# A nanobody against ribonuclease HI

The target is ribonuclease HI from Staphylococcaceae, an enzyme that cleaves the RNA strand of RNA–DNA hybrids. The site spans exposed β-strands, an adjoining loop and parts of the neighbouring helices.

Target sequence: MALIYIDAAARQNPVYAAGAAVINDEGTRHEFKFDLGALDNHEAEWAVLDKAVDEVIALNITSVIIHTDSKIISDSFDRYFVKNKKFQPYFNSVRRKSAGFDLFLVSHTPRNRNKSADHLAKEALYKYTKK

Starting nanobody: QVQLQESGGGLVQAGGSLRLTCALSERTFSTYNMGWFRQPPGKEREFVASLSRRRGRTHYTDSVKGRFTISRDNAENTLYLQMNSLKTEDTAVYYCAAFPVPDTDDPDPRNYWGQGTQVTVSS

A model of the two together, with the target as the first chain:
């Protein structure tokens, strides 16, 4: 069973976003950074989740708890419902991918307990936006 | 509507044992991935154990491995957590949880949580 921490970082002028996932799989730590392109911070948080699930699947992990500081995202997966049509493609993609899992839980985590993912996302944003 | 009811909590001395029970109403237990979570005093809820519906695969947090056993009885529609060699750090409210498979025919799929049962381990 793996514990996953995700976060996104975004900027304005120009709009750009990056993401990160920290995957703790039975004592083995994996770190991923994602170039998300010109997404705002809300859409970026959904995109990070979708990409993190791809990495989890590639690692052959079938039982996960994914921690996010976005209560909207965790509530969406607790109720299996997304009201905002902008986010429905991400929700549907993650839901479809999660069908093969033995345990798939998206849990809210306060920002102060998500510091590693936050730091990595900010590093990724700096990396992908420097010239 | 699915309801989860935990029982079997209580006060026990360190080194003792308790068996927690989670009864699932309305739907068969085999349609859900199941888990136990706990919330220690002043802390956030944390994972304890899980049991997958398809393969019966179990997972445990490191602090309970070898001491706790998750199991189910499909005929009784019941999930168990056998807790042996209890320690004071096991003191928490324990929650049962049910997680639907996304591709089920459930018209209102959602995660379900019990109300919790208190376990207190005294030294």
């Amino acid at each position: 069973m793996a514990l996953i921490y995700i976060d996104a970082a975004a900027r304005q002028n120009p709009v750009y976003a990056a993401g990160a996932a920290v995957i703790n799989d039975e004592g083995t730590r994996h770190e991923f950074k994602f170039d998300l392109g010109a997404l705002d911070n809300h859409e970026a948080e959904w995109a990070v989740l979708d990409k993190a699930v791809d990495e989890v699947i590639a690692l052959n992990i079938t039982s996960v708890i994914i921690h996010t500081d976005s209560k909207i995202i965790s509530d969406s997966f607790d109720r299996y419902f997304v009201k905002n049509k902008k986010f429905q493609p991400y929700f549907n993609s993650v839901r479809r991918k999660s069908a093969g899992f033995d345990l798939f839980l998206v849990s809210h985590t306060p920002r102060n307990r998500n510091k590693s993912a936050d730091h990595l996302a900010k590093e990724a944003l700096y990396k992908y936006t420097k010239k | 509507q699915v309801q989860l009811q935990e029982s079997g909590g209580g006060l026990v001395q360190a080194g003792g044992s308790l068996r927690l029970t989670c009864a699932l109403s309305e739907r068969t237990f085999s349609t859900y991935n199941m888990g136990w979570f706990r919330q220690p005093p002043g802390k956030e809820r944390e994972f304890v154990a899980s049991l997958s519906r398809r393969r019966g695969r179990t997972h445990y947090t490191d602090s309970v491995k070898g001491r706790f056993t998750i199991s189910r009885d499909n005929a009784e529609n019941t999930l168990y957590l056998q807790m042996n060699s209890l320690k004071t750090e096991d003191t928490a409210v324990y929650y049962c949880a049910a997680f639907p498979v996304p591709d089920t025919d459930d018209p209102d799929p959602r995660n379900y949580w019990g109300q919790g049962t208190q376990v207190t381990v005294s030294s």

All structures and outcomes here come from computational prediction and assessment of the interface, not from measurement. Residues are numbered sequentially along each chain, without an antibody numbering scheme. Each variant is built on the best design so far, called the incumbent, and compared with it.

## CDR2 and the target's Asp102

R57Y+R110S replaces two binder arginines. Arg57 forms a salt bridge with target Asp102, while Arg110 lies against the like-charged target Arg79. The binder bearing these changes is predicted to engage the target far less tightly than the incumbent does. No reliable pose emerges, so the new contacts are unknown. Losing the arginines' contacts may outweigh any relief of charge repulsion.

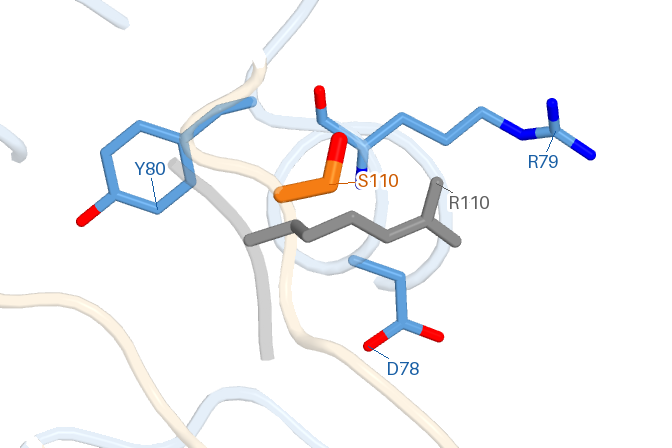
R110S near target Asp78, Arg79 and Tyr80, with the old side chain in gray, the new one in orange and target residues in blue. These views use one predicted model apiece and draw its polar contacts as dashes; the text counts only contacts that most of the models share.

R57G+P102E alters the same salt-bridging arginine along with binder Pro102, which rests on target Arg95 and Ala99. This variant is expected to bind less tightly than the incumbent. Gly57 makes no lasting contact, and Glu102 keeps only Ala99, forming no salt bridge with Arg95. The likely problem is that both positions give up contact and gain nothing.

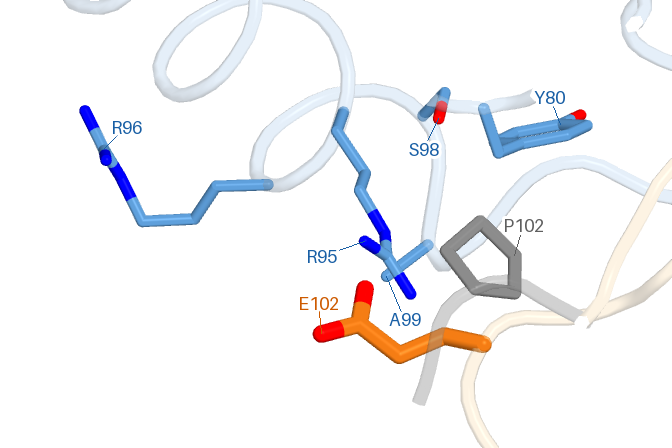
P102E with target Tyr80, Arg95, Arg96, Ser98 and Ala99.

R57K+F99V+R110Y changes the arginines facing target Asp102 and Arg79, plus binder Phe99, which covers target Leu103 and Leu105. The mutant is predicted to bind far less avidly than the incumbent. It cannot be placed on the target with confidence. Keeping a positive charge at position 57 is not enough in this combination, but no single change can be blamed.

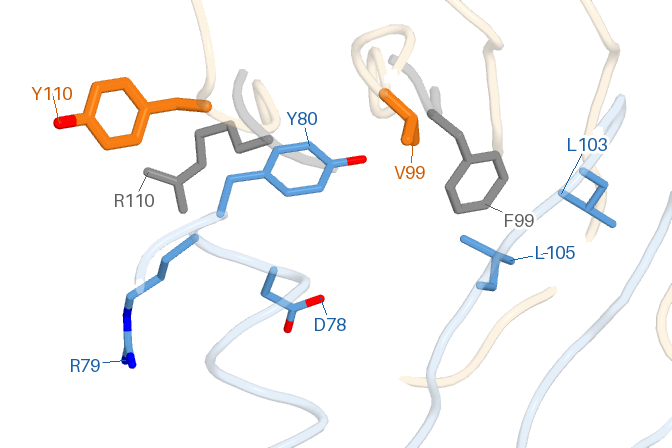
R110Y and F99V with target Asp78, Arg79, Tyr80, Leu103 and Leu105.

N33Y+R57Y puts tyrosines on two partners of target Asp102: binder Asn33 hydrogen-bonds to its backbone, and Arg57 pairs with its charge. The changes seem to hurt predicted binding badly. Both rings lie against Asp102 without those polar bonds. Binder Ser50 and His59 gain contact with target Leu103, but Phe99 loses it, and binder Phe37 leaves target Leu105. Aromatic bulk is probably a poor substitute for polar partners around an aspartate.

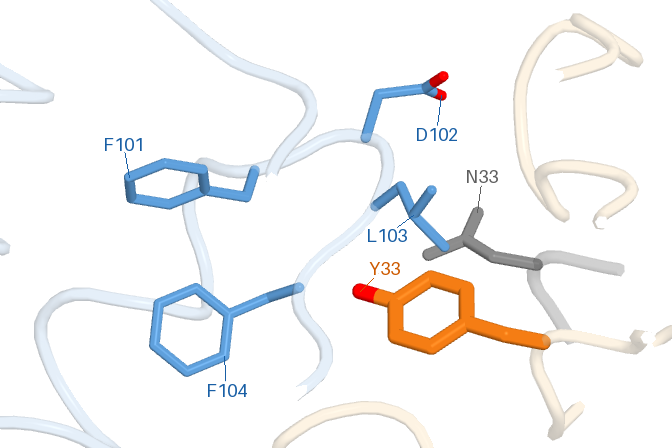
N33Y beside target Phe101, Asp102, Leu103 and Phe104.

## CDR3 and the target's helices

N33K+P102F+D103E changes binder Asn33, bonded to the backbone of target Asp102; Pro102, on target Arg95 and Ala99; and Asp103, which grazes Ala99. The predicted outcome is a less stable complex. Lys33 bonds to the backbone of target Phe101 instead, Phe102 adds contact with target Arg96, and Glu103 has no stable partner. Binder Asn111 also loses a hydrogen bond to target Asp78, so the extra packing may come at the expense of polar contacts.

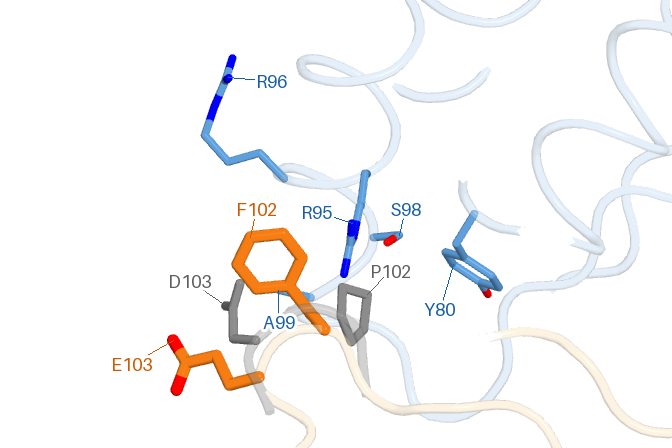
P102F and D103E with target Tyr80, Arg95, Arg96, Ser98 and Ala99.

P102Y+N111K replaces that proline and binder Asn111, which hydrogen-bonds to both the backbone and the side chain of target Asp78. The resulting binder is expected to engage less tightly than the incumbent. Tyr102 bonds to the backbone of target Phe77 and reaches Tyr80, Arg95 and Phe104. Lys111 keeps the backbone bond and forms a salt bridge with Asp78. Despite these and other gains, binder Asn33 and Ser52 lose packing against target Asp102, and binder Pro100 against Tyr80. The larger side chains may shift how the nanobody sits.

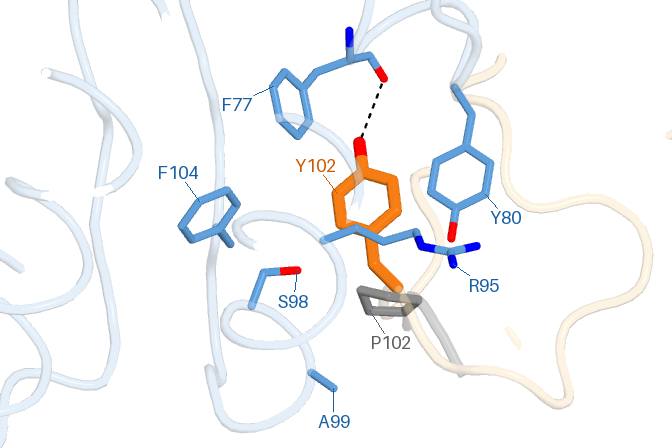
P102Y among target Phe77, Tyr80, Arg95, Ser98, Ala99 and Phe104.

## The target's loop and strand around Leu103

N33A+F99V shrinks binder Asn33, at the backbone of target Asp102, and binder Phe99, over target Leu103 and Leu105. This variant is predicted to bind about as tightly as the incumbent, which stays in place. Ala33 and Val99 both touch Leu103. Binder Arg54 takes over the Asp102 salt bridge from Arg57, while binder His59 leaves target Ser63. Small nonpolar residues appear tolerable beside the leucines, at least in this combination.

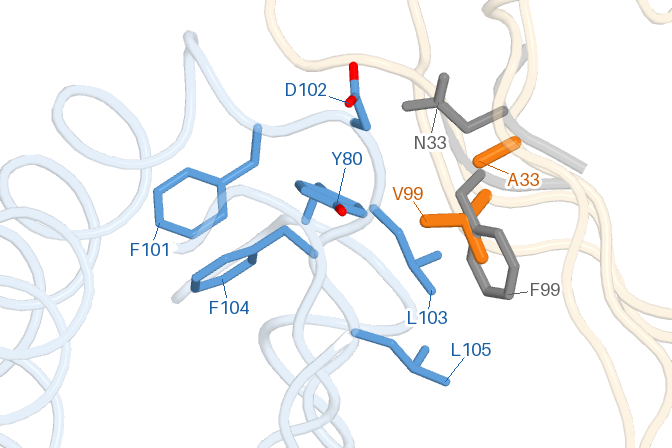
F99V and N33A with target Tyr80 and Phe101 through Leu105.

S52Y+F99N enlarges binder Ser52, which sits against target Asp102, and puts an amide in place of the leucine-facing Phe99. The mutant is expected to bind far less avidly than the incumbent. The prediction settles on no dependable pose. Tyrosine could crowd the aspartate, and asparagine could be stranded on a surface offering no hydrogen bonds.

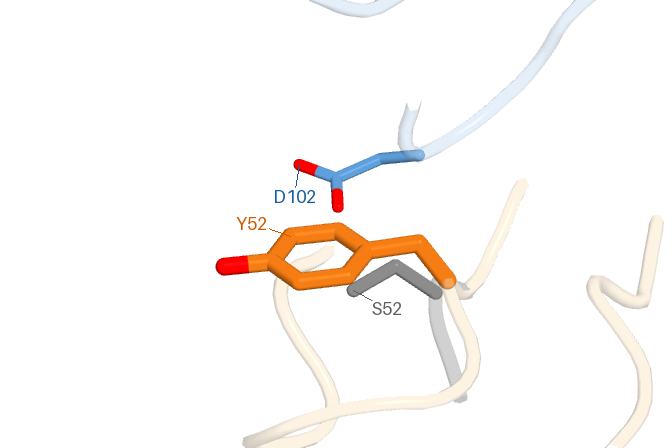
S52Y beside target Asp102, with the variant laid onto the earlier design's pose.

S50N+S52N lengthens two binder serines: Ser50 brushes target Leu103, and Ser52 meets target Asp102. In the prediction, the changes seem to hurt greatly. Yet Asn50 packs against Leu103, and Asn52 hydrogen-bonds to the backbone and side chain of Asp102. Only binder Asn33's packing against Asp102 is lost, so the contacts do not explain so large a drop.

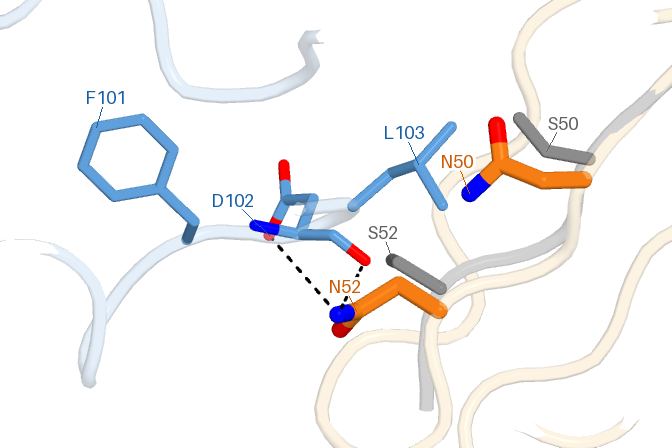
S52N and S50N with target Phe101, Asp102 and Leu103.

## CDR3 and its neighbouring loops

Y32R+D103G+P109A alters the binder's periphery. Tyr32 has no regular target contact, Asp103 grazes target Ala99, and Pro109 skims target Arg79, Tyr80 and Arg95. The predicted outcome is a more stable complex, and this variant becomes the incumbent. Ala109 settles against Tyr80, while Arg32 has no partner and Gly103 still only grazes Ala99. Binder Glu44 gains a hydrogen bond to target His108, and binder Pro102 reaches target Phe101. Target Asp102 loses some packing and its salt bridge with binder Arg57. A more flexible CDR3 may seat better, though no change is tested alone.

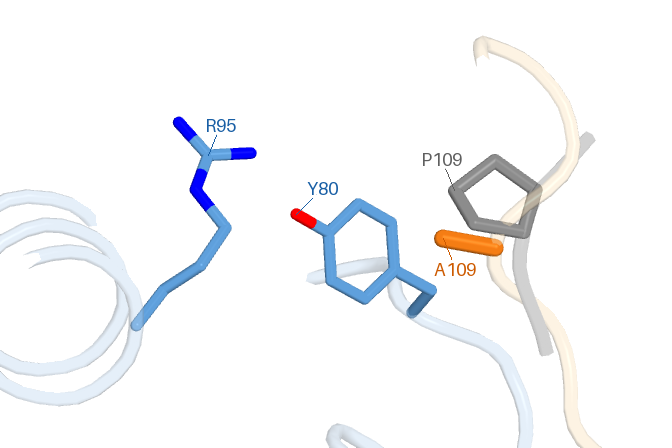
P109A beside target Tyr80 and Arg95.

F99P+G103L changes binder Phe99, on target Leu103 and Leu105, and the new Gly103 at the edge of target Ala99. This binder is predicted to engage far less tightly than the incumbent. Its new leucine meets target Arg96 and Ala99, and its Arg57 salt bridge returns. However, Pro99 scarcely reaches Leu105, and binder Pro102 leaves target Phe101. Uncovering the target's leucines is a plausible cause, as is proline's restriction of the backbone.

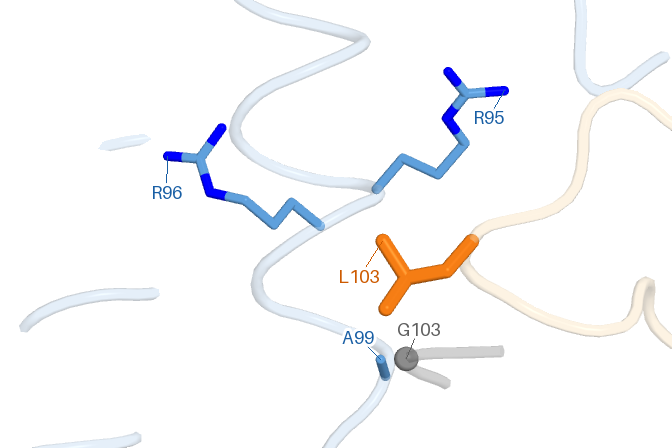
G103L near target Arg95, Arg96 and Ala99, with the old binder laid onto the new pose.

P102L+N111H replaces binder Pro102, now against target Ala99 and Phe101, and binder Asn111, bonded to target Asp78. The variant's computed binding roughly matches the incumbent's, and it is not carried forward. Leu102 contacts target Tyr80, Ser98 and Phe104. His111 retains the backbone bond to Asp78 but not the side-chain bond. Elsewhere, target Asp102 regains its bridge with binder Arg57 and loses its bond with Asn33. Gains and losses probably cancel.

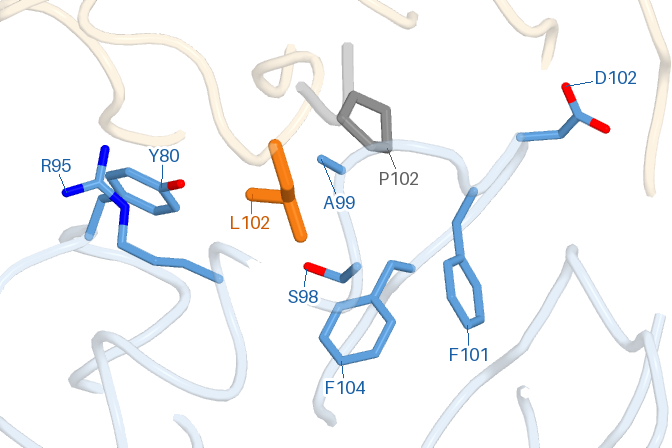
P102L among target Tyr80, Arg95, Ser98, Ala99, Phe101, Asp102 and Phe104.

M34L+T104S makes conservative changes at binder Met34 and Thr104, neither of which consistently touches the target. The mutant is predicted to bind more avidly than the incumbent, and it takes over that role. Neither new residue makes a lasting contact either. An effect on loop shape is possible, but the contacts offer no explanation.

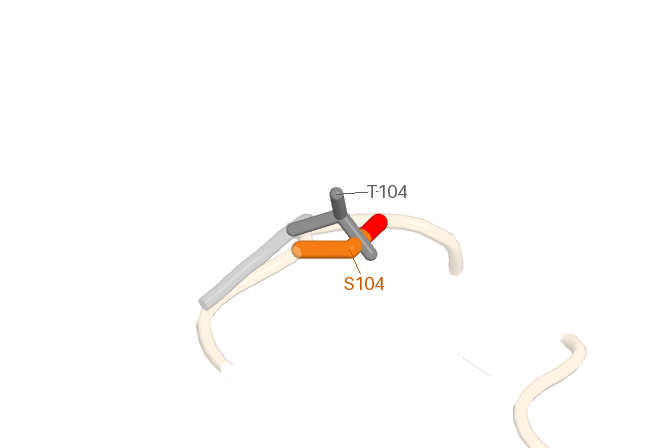
T104S, with no target residue close enough to be drawn.

R54P+G103H+N111Q changes binder Arg54, now bonded to the backbone of target Phe101; Gly103, near target Ala99; and Asn111, paired with target Asp78. The changes seem to hurt modelled binding severely. Pro54 loses contact, His103 rests on Ala99, and Gln111 keeps its backbone bond and packing. The Asp78 side chain, however, loses its hydrogen bonds from binder position 111 and Trp113. These polar losses may contribute, even though binder Arg57 regains its salt bridge.

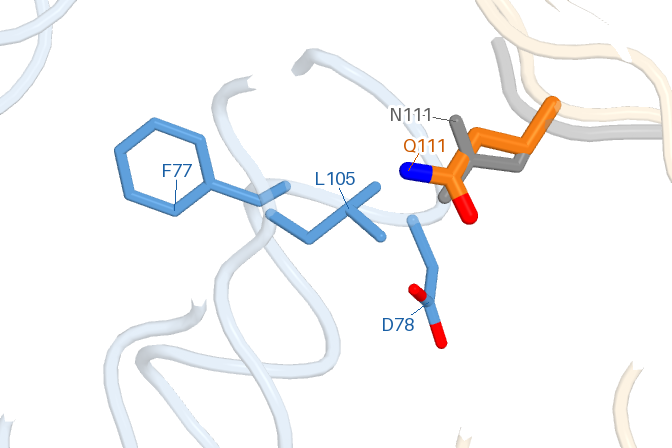
N111Q with target Phe77, Asp78 and Leu105.

G103D+A109F+R110K changes binder Gly103, Ala109 and Arg110, which face target Ala99, Tyr80 and Arg79 respectively. The mutant is expected to bind much as the incumbent does, so the incumbent stays. Asp103 packs against Ala99, Phe109 spans target Tyr80 and Arg95, and Lys110 remains on Arg79. This edge appears to accept more bulk without rewarding it. The result also casts doubt on removal of binder Asp103 as the sole source of the earlier gain.

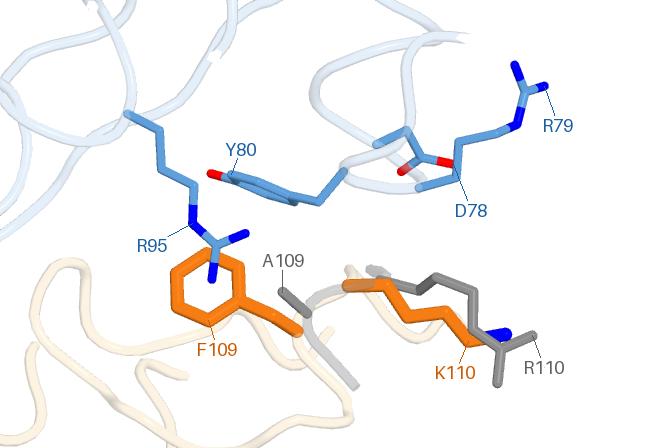
R110K and A109F with target Asp78, Arg79, Tyr80 and Arg95.

S30R+F99I changes binder Ser30, which has no stable target contact, and Phe99, over target Leu103 and Leu105. The predicted outcome is a more stable complex, and both changes are kept. Arg30 finds no partner, and Ile99 touches only Leu105. Binder Arg55 gains a salt bridge with target Asp102, where binder Ser52 trades a hydrogen bond for packing. Binder Arg54 bonds to the backbone of target Ala99 as binder Pro102 leaves that residue. A smaller hydrophobic side chain may let CDR2 settle differently, though the added charge could also contribute.

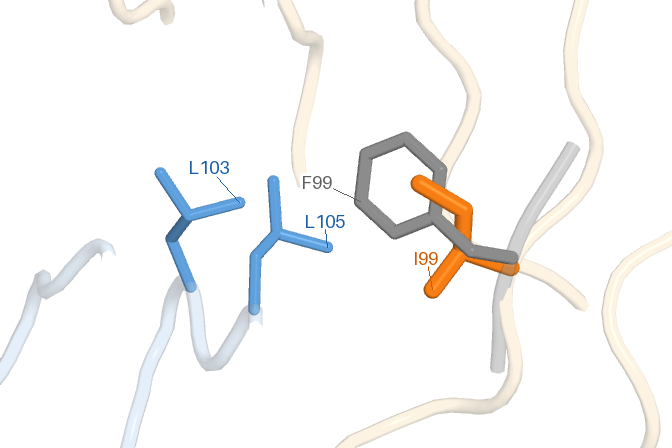
F99I beside target Leu103 and Leu105.

## The whole interface

The best design carries S30R+Y32R+M34L+F99I+D103G+T104S+P109A. It is predicted to bind far better than the starting nanobody, and its interface is modelled with confidence.

Final nanobody: QVQLQESGGGLVQAGGSLRLTCALSERTFRTRNLGWFRQPPGKEREFVASLSRRRGRTHYTDSVKGRFTISRDNAENTLYLQMNSLKTEDTAVYYCAAIPVPGSDDPDARNYWGQGTQVTVSS

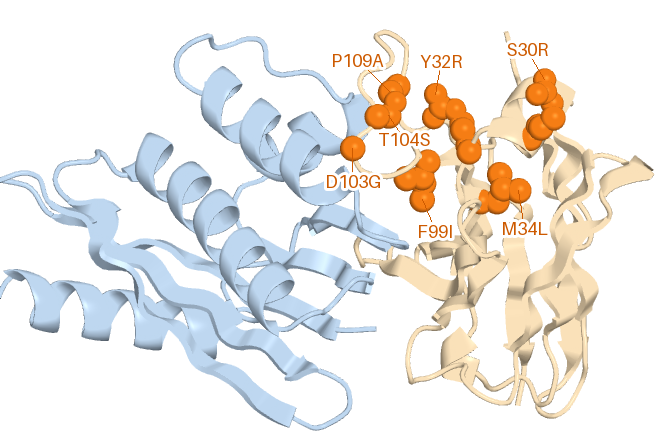
The final complex, with the target in pale blue, the binder in pale orange and side chains that differ from the start as orange spheres.

The predictions favor hydrophobic cover for target Leu105, supplied by binder Phe37, Phe47 and Ile99, with binder His59 alongside on target Ser63 and Leu103. Binder position 99 suits isoleucine or phenylalanine. Valine is tolerated in one of its two combinations, while asparagine and proline appear only in much poorer variants.

Around target Asp102, they favor a small Ser52 on the binder, flanked by arginines at 54, 55 and 57. Every variant that enlarges Ser52 or replaces Arg54 or Arg57 fares worse, though always with other changes present. The Arg57 salt bridge itself comes and goes without tracking the outcome.

Along the helices, they favor binder Asn111 and Trp113 as hydrogen-bond partners for target Asp78, and compact CDR3 residues near target Tyr80 and Ser98: Pro100, Pro102, Gly103, Ser104 and Ala109. Leucine at 102 with histidine at 111 is tolerated, as is phenylalanine at 109. The choices to avoid, judged only from combined changes, are aromatic or acidic residues at binder position 102, lysine or glutamine at 111, and extra bulk beside target Asp102.